Nanobody side chains against an E. coli Ig-like domain

A lone leucine stands out at this site, among neighbours that are mostly small or polar. It belongs to the target, an Ig-like domain-containing protein from Escherichia coli, and the binder is a nanobody.

Target sequence: VTSQTAGISTVTATINNSTLSQNVTFIADVSTAKIAVLEVTQDYAVADGSTANTLRARVTDAFGNTLAGQTVSVLADNGATVAPTVITGQDGTVEISVTSQTAGSSAVTASINSSSQSRDVTFIADVRTAKIADLVVTRDNSVADGAMANTLRVRVTDAFGNVLAGQTVSVTADNSATV

Starting nanobody: QVQLVESGGGLVQAGGSLRLSCAASGNTRGIHFMGWYRQTPGSQRELVATILVKGGRFAGNTNYVDSVKGRFTISGDNAKNTVYLQMSSLKPEDTAVYYCNLHKRTGSDGIFEGYWGQGTQVTVSS

All structures and outcomes here are computed predictions, judged at the interface, and nothing is measured. Numbering runs sequentially along each chain, without an antibody scheme.

That leucine, the target's L75, touches the binder's F33 in CDR1 and L52 in CDR2. Nearby, the binder's CDR3 runs along the target from N113 to S118, while its framework meets target S73, V74, P84 and T85. Replacements are always in the binder, and each design is compared with the template, meaning the best design so far, initially the starting nanobody.

Following L52K and F112L, the target is predicted to be bound far worse than by the template. L52 normally rests against target L75 and D77, while F112 pairs its backbone with target S116 and covers S116 through S118. No reliable pose emerges, so there are no new contacts to inspect. Burying a charge or losing the flat ring could each be costly.

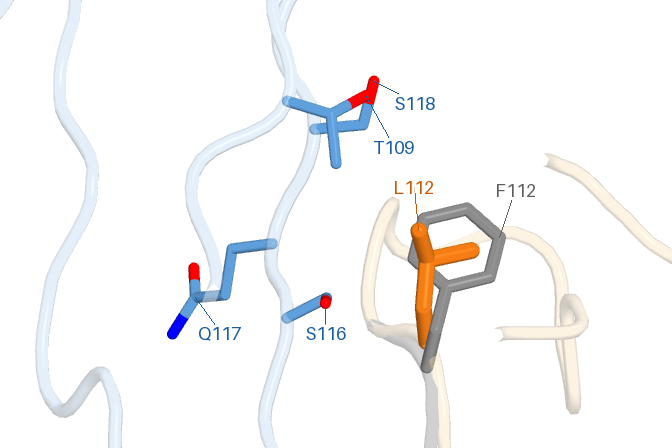
F112L near target T109 and S116 to S118, with the old side chain gray, the new one orange and target residues blue. These views use one predicted model apiece and draw its polar contacts as dashes; some don't hold up in repeat predictions, and the text doesn't count them.

For I111S with G114Q, the computed binding verdict is much worse. In the template, I111 leans on target Q117, and G114 uses its backbone to hydrogen bond with target S114. The variant has no dependable placement. Glycine allows close approach and unusual backbone angles, so glutamine may obstruct that pairing, though the smaller side chain at 111 could also matter.

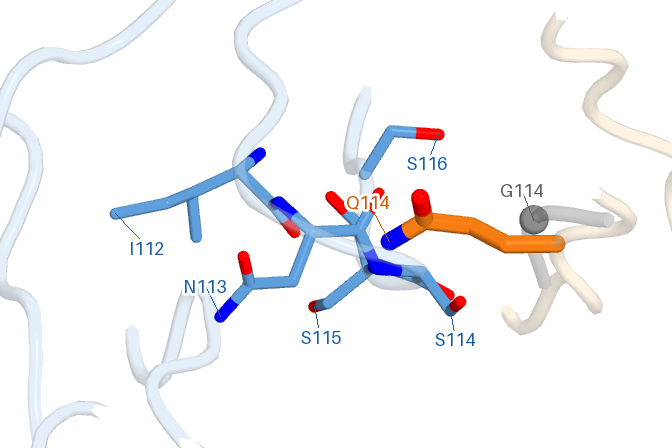
G114Q overlaid on the template's pose, near target I112 to S116.

With I51F and G114R, predicted target binding is greatly diminished. I51 in CDR2 only grazes target L75, whereas G114 sits directly against the target's backbone. The complex cannot be placed with confidence. A long, charged arginine seems awkward in that spot, but the added bulk at 51 might disturb CDR2 as well.

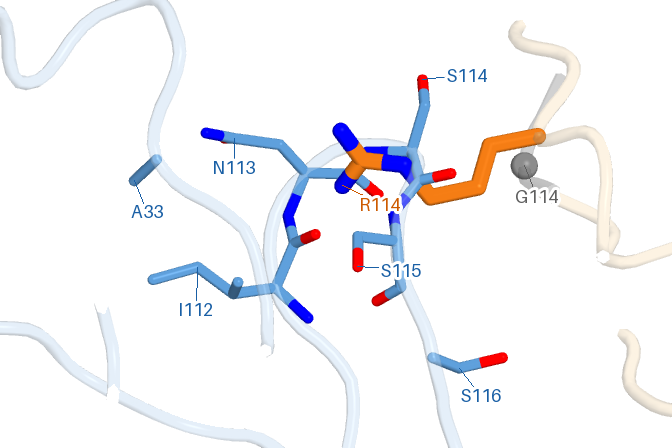
G114R overlaid on the template's pose, near target A33 and I112 to S116.

As a result of I51F and H103Q, much of the predicted affinity is lost. The template's H103 in CDR3 lies across target S114 to S116, hydrogen bonding to S116 and the backbone of N113. Glutamine also offers hydrogen bonds but lacks the flat ring. With no trustworthy pose and I51F present again, that explanation stays tentative.

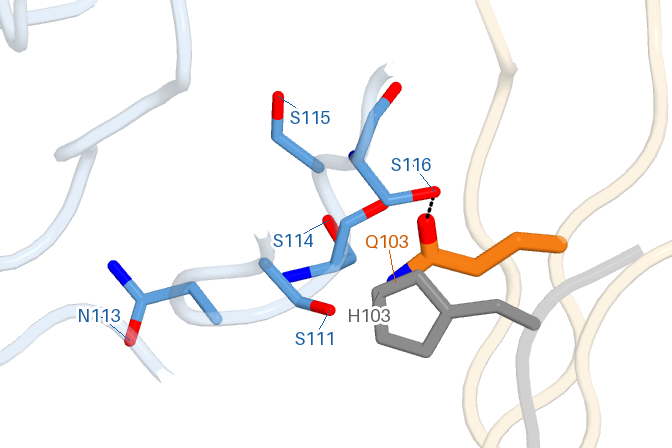
H103Q near target S111 and N113 to S116.

The short version for H32T and F112M is that binding is likely far worse. H32 in CDR1 touches and hydrogen bonds to target T109, and F112 covers the neighbouring strand. Both rings give way to non-aromatic side chains, and no convincing complex results. Threonine may be too short and methionine too flexible, but their effects cannot be separated.

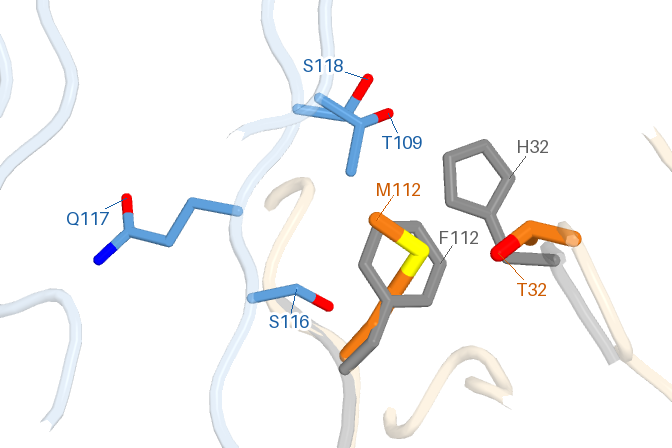
F112M and H32T near target T109 and S116 to S118.

In the N101S and I111F variant, predicted recognition of the target about equals the template's. N101 in CDR3 only brushes target N113, and serine makes no lasting contact. Phenylalanine at 111 leans on target Q117 just as isoleucine does, while the binder's F33 loses touch with target S116. The larger side chain finds no new partner, which may explain the draw, and neither replacement is kept.

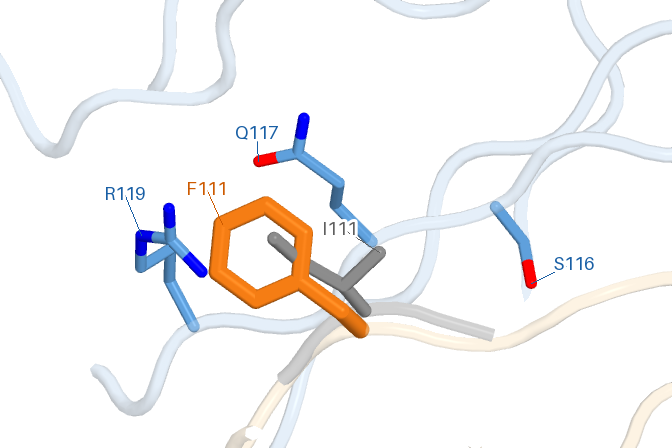
I111F near target S116, Q117 and R119.

Following L52I and G110N, the target is predicted to be bound better than by the template. Isoleucine keeps the contacts with target L75 and D77 and adds A76. Asparagine at 110 retains glycine's backbone hydrogen bond to target S118 and now rests against that residue too. Either addition could outweigh the lost contact between binder F33 and target S116. Both replacements enter the template.

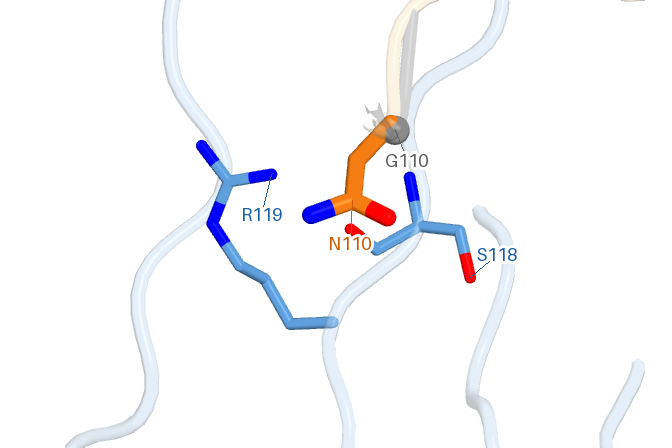
G110N near target S118 and R119.

For F33W with F112W, the computed verdict is much worse binding. The template's F33 bridges target L75 and T109, and F112 lies along target S116 to S118. Tryptophan keeps both positions aromatic, yet no reliable pose is found. Perhaps at least one of these spaces is too tight for a double ring.

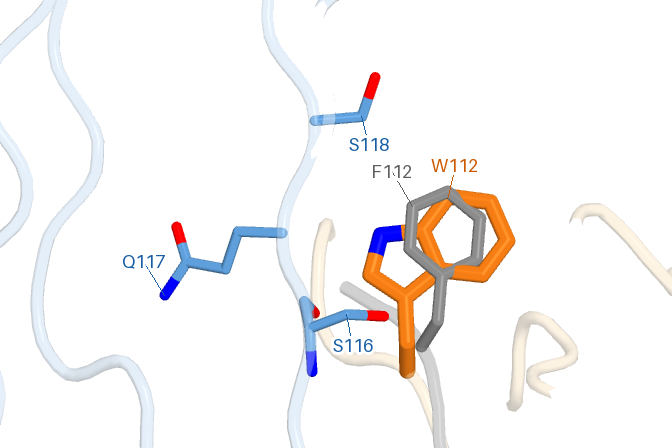
F112W overlaid on the template's pose, near target S116 to S118.

With I52Y and N101S, predicted target binding is enhanced. Tyrosine keeps isoleucine's contacts with target L75, A76 and D77 and reaches on to A107. It also hydrogen bonds to T109 and to the backbones of L75, A107 and T109. A ring tipped with a hydroxyl plausibly suits this patch, covering the leucine while reaching polar groups beyond it.

Serine at 101 again makes no lasting contact, so tyrosine is the likelier contributor, although it is not tested alone. Elsewhere, binder F33 regains target S116, binder N63 bonds to the backbone of target V82, and binder N110 reaches target R119, while binder H103 loses its bond to target N113. Both replacements join G110N in the template.

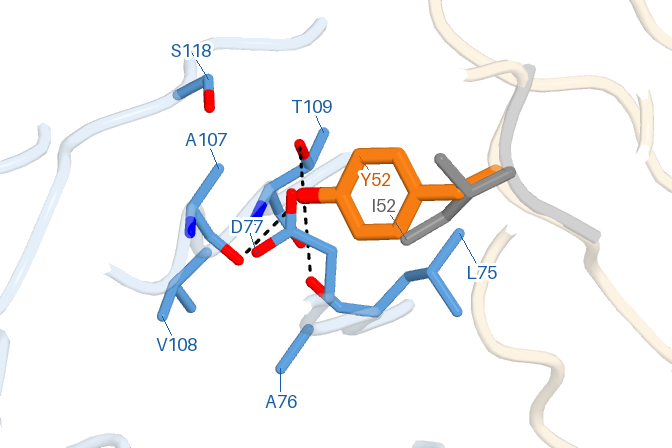
I52Y near target L75 to D77, A107 to T109 and S118.

As a result of I51Y and Y52H, predicted affinity falls sharply. Histidine still touches target L75 and D77, but it loses A76, A107 and all of tyrosine's hydrogen bonds, probably because it is shorter. Tyrosine at 51 has no steady contact to offer in exchange. The binder's F33 and N63 also lose their recent gains, though its H103 recovers the bond to target N113.

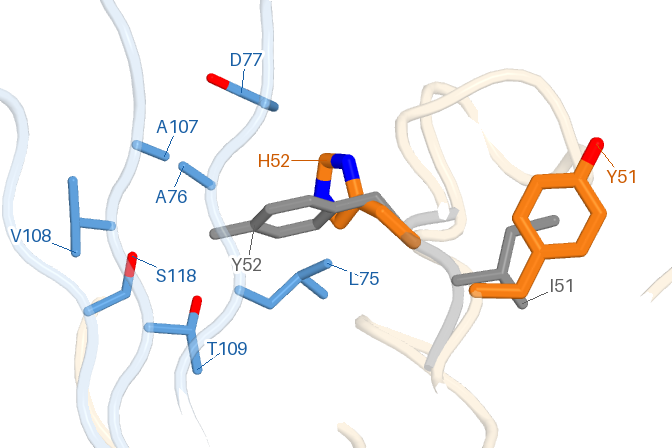
Y52H and I51Y near target L75 to D77, A107 to T109 and S118.

In short, Y52G with G114S likely binds far worse. One replacement removes the side chain spanning target L75 to T109, and the other adds a side chain where the binder's backbone meets target S114. No dependable pose remains, and either change could account for that.

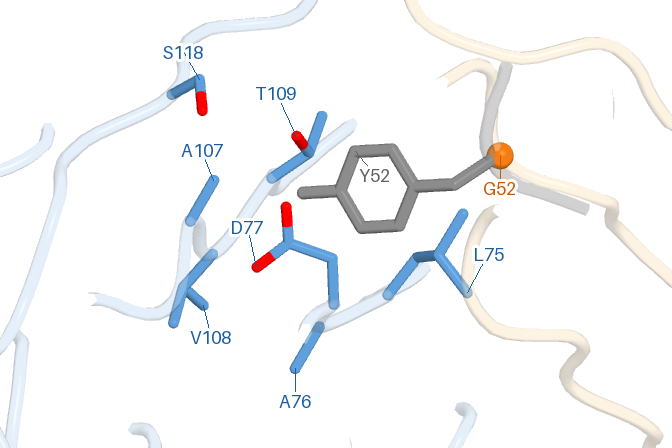
Y52G overlaid on the template's pose, near target L75 to D77 and A107 to T109.

In the H32R and I111D variant, predicted recognition is far poorer than in the template. Charged residues replace the histidine bonded to target T109 and the isoleucine against target Q117, and the binder has no convincing placement. Both partners are uncharged, so the cost of stripping water from the new charges may go unrepaid.

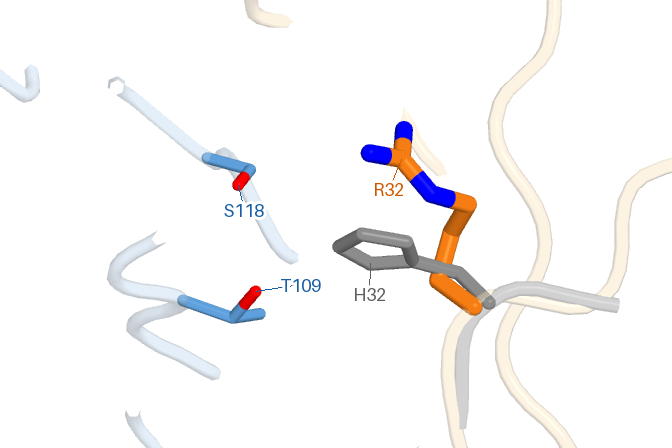
H32R overlaid on the template's pose, near target T109 and S118.

Following Y52L and F112Y, the target is predicted to be bound worse than by the template. Leucine touches only target L75 and D77, giving up the hydrogen bonds at 52. Tyrosine at 112 preserves phenylalanine's contacts and adds a hydrogen bond to target S118, while binder F33 and N110 lose target S116 and R119, respectively. The extra hydroxyl seems to fit, but apparently cannot make up for these losses.

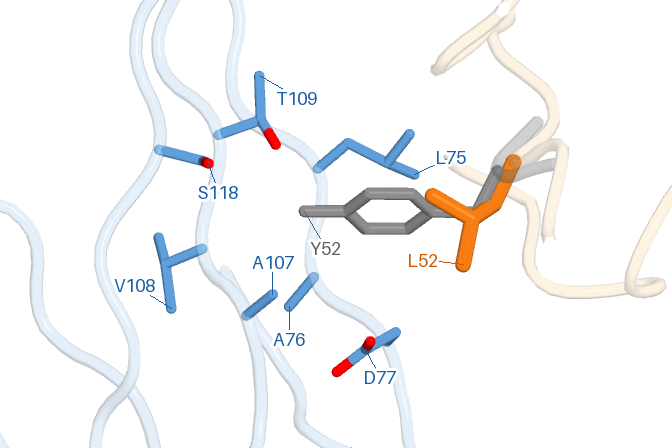
Y52L near target L75 to D77, A107 to T109 and S118.

For Y52D with I111V, the computed binding verdict is much worse. Aspartate replaces the ring that covers target L75 and puts a negative charge near target D77, while valine trims the side chain against target Q117. Without a reliable pose, lost packing and charge repulsion at 52 are only plausible explanations.

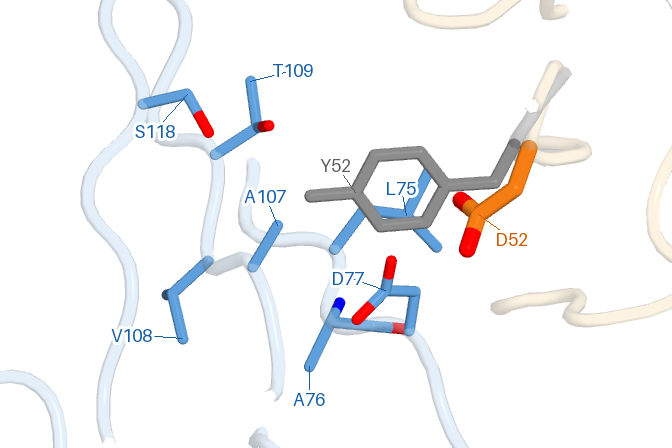
Y52D overlaid on the template's pose, near target L75 to D77 and A107 to T109.

With F33S and Y52W, predicted target binding is greatly diminished. In the template, F33 touches target L75, T109, S111 and S116, and Y52 shares L75 and T109 with it. Serine cannot cover that area, and tryptophan adds bulk without the hydroxyl. The complex has no trustworthy arrangement to show which matters more.

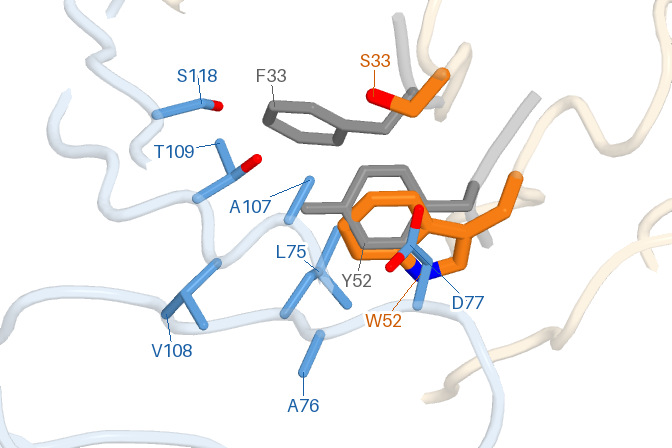
Y52W and F33S near target L75 to D77, A107 to T109 and S118.

As a result of Y52M and G114I, a great deal of predicted affinity is lost. Methionine could cover target L75 but is unlikely to reproduce tyrosine's hydrogen bonds, and branched isoleucine may crowd the backbone pairing with target S114. No credible pose is available to check either idea.

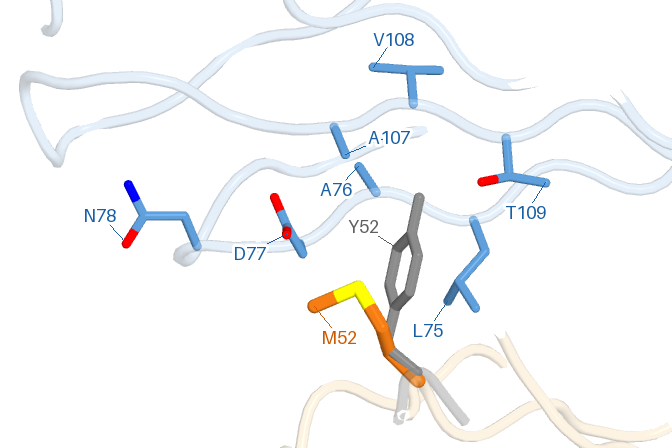
Y52M overlaid on the template's pose, near target L75 to N78 and A107 to T109.

The short version for F112Y and G114S is likely far worse binding. Both positions normally pair with the target's backbone, at S116 and S114 respectively, and here the binder cannot be placed reliably. Since F112Y retains a pose alongside Y52L, suspicion falls on losing the glycine, even to something as small as serine.

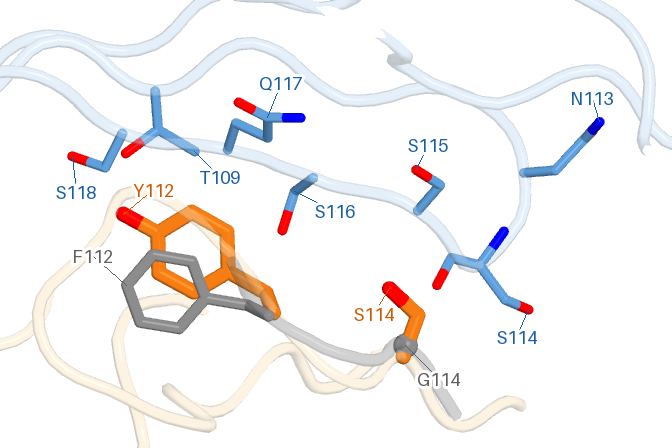
F112Y and G114S overlaid on the template's pose, near target T109 and N113 to S118.

In the Y52L and F112M variant, predicted recognition is far poorer than in the template. Leucine again reaches only target L75 and D77. Methionine keeps the backbone bond to target S116 and touches S116 and Q117, but misses S118. Binder N61 and N63 lose bonds to the backbones of target A76 and V82, although binder H103 regains its bond to target N113. The drop is larger than with Y52L and F112Y, suggesting that a ring suits position 112 better than a flexible chain.

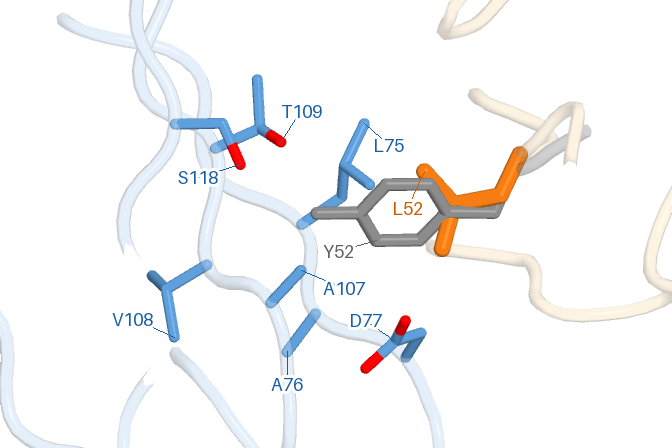
Y52L near target L75 to D77, A107 to T109 and S118.

The best design overall carries L52Y, N101S and G110N relative to the start. It is predicted to bind better than the starting nanobody, with moderate confidence in the modelled interface.

Final sequence: QVQLVESGGGLVQAGGSLRLSCAASGNTRGIHFMGWYRQTPGSQRELVATIYVKGGRFAGNTNYVDSVKGRFTISGDNAKNTVYLQMSSLKPEDTAVYYCSLHKRTGSDNIFEGYWGQGTQVTVSS

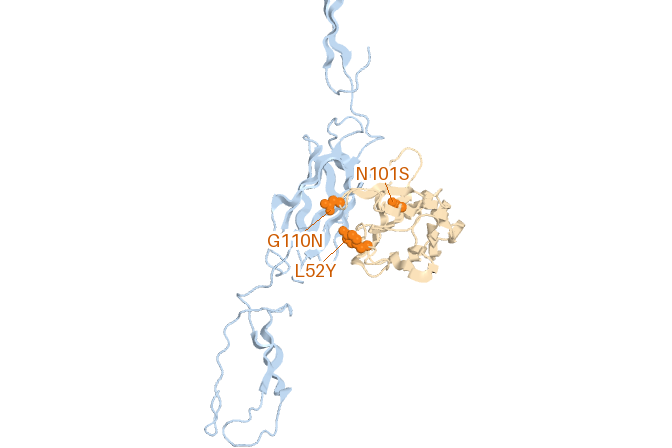
The final complex, with the target pale blue, the binder pale orange and the side chains that differ from the start as orange spheres.

Around the target's L75 and T109, the predictions favor a binder with tyrosine at 52, supplying both coverage and hydrogen bonds, alongside phenylalanine at 33 and histidine at 32. Along target S114 to S118, they favor backbone pairing through binder positions 110, 112 and 114, with asparagine at 110, a single aromatic ring at 112 and glycine at 114. Histidine at 103 and isoleucine or phenylalanine at 111 complete that edge. The binder's Y37, L47, N61, N63 and W116 add framework contacts, but their alternatives are untested.

The predictions argue against giving up the binder's Y52 or G114, putting a bulky ring at 51, or adding charge or tryptophan at the CDR contacts tried here. Because the replacements all come in pairs, these are patterns across designs, and no single residue's effect is established.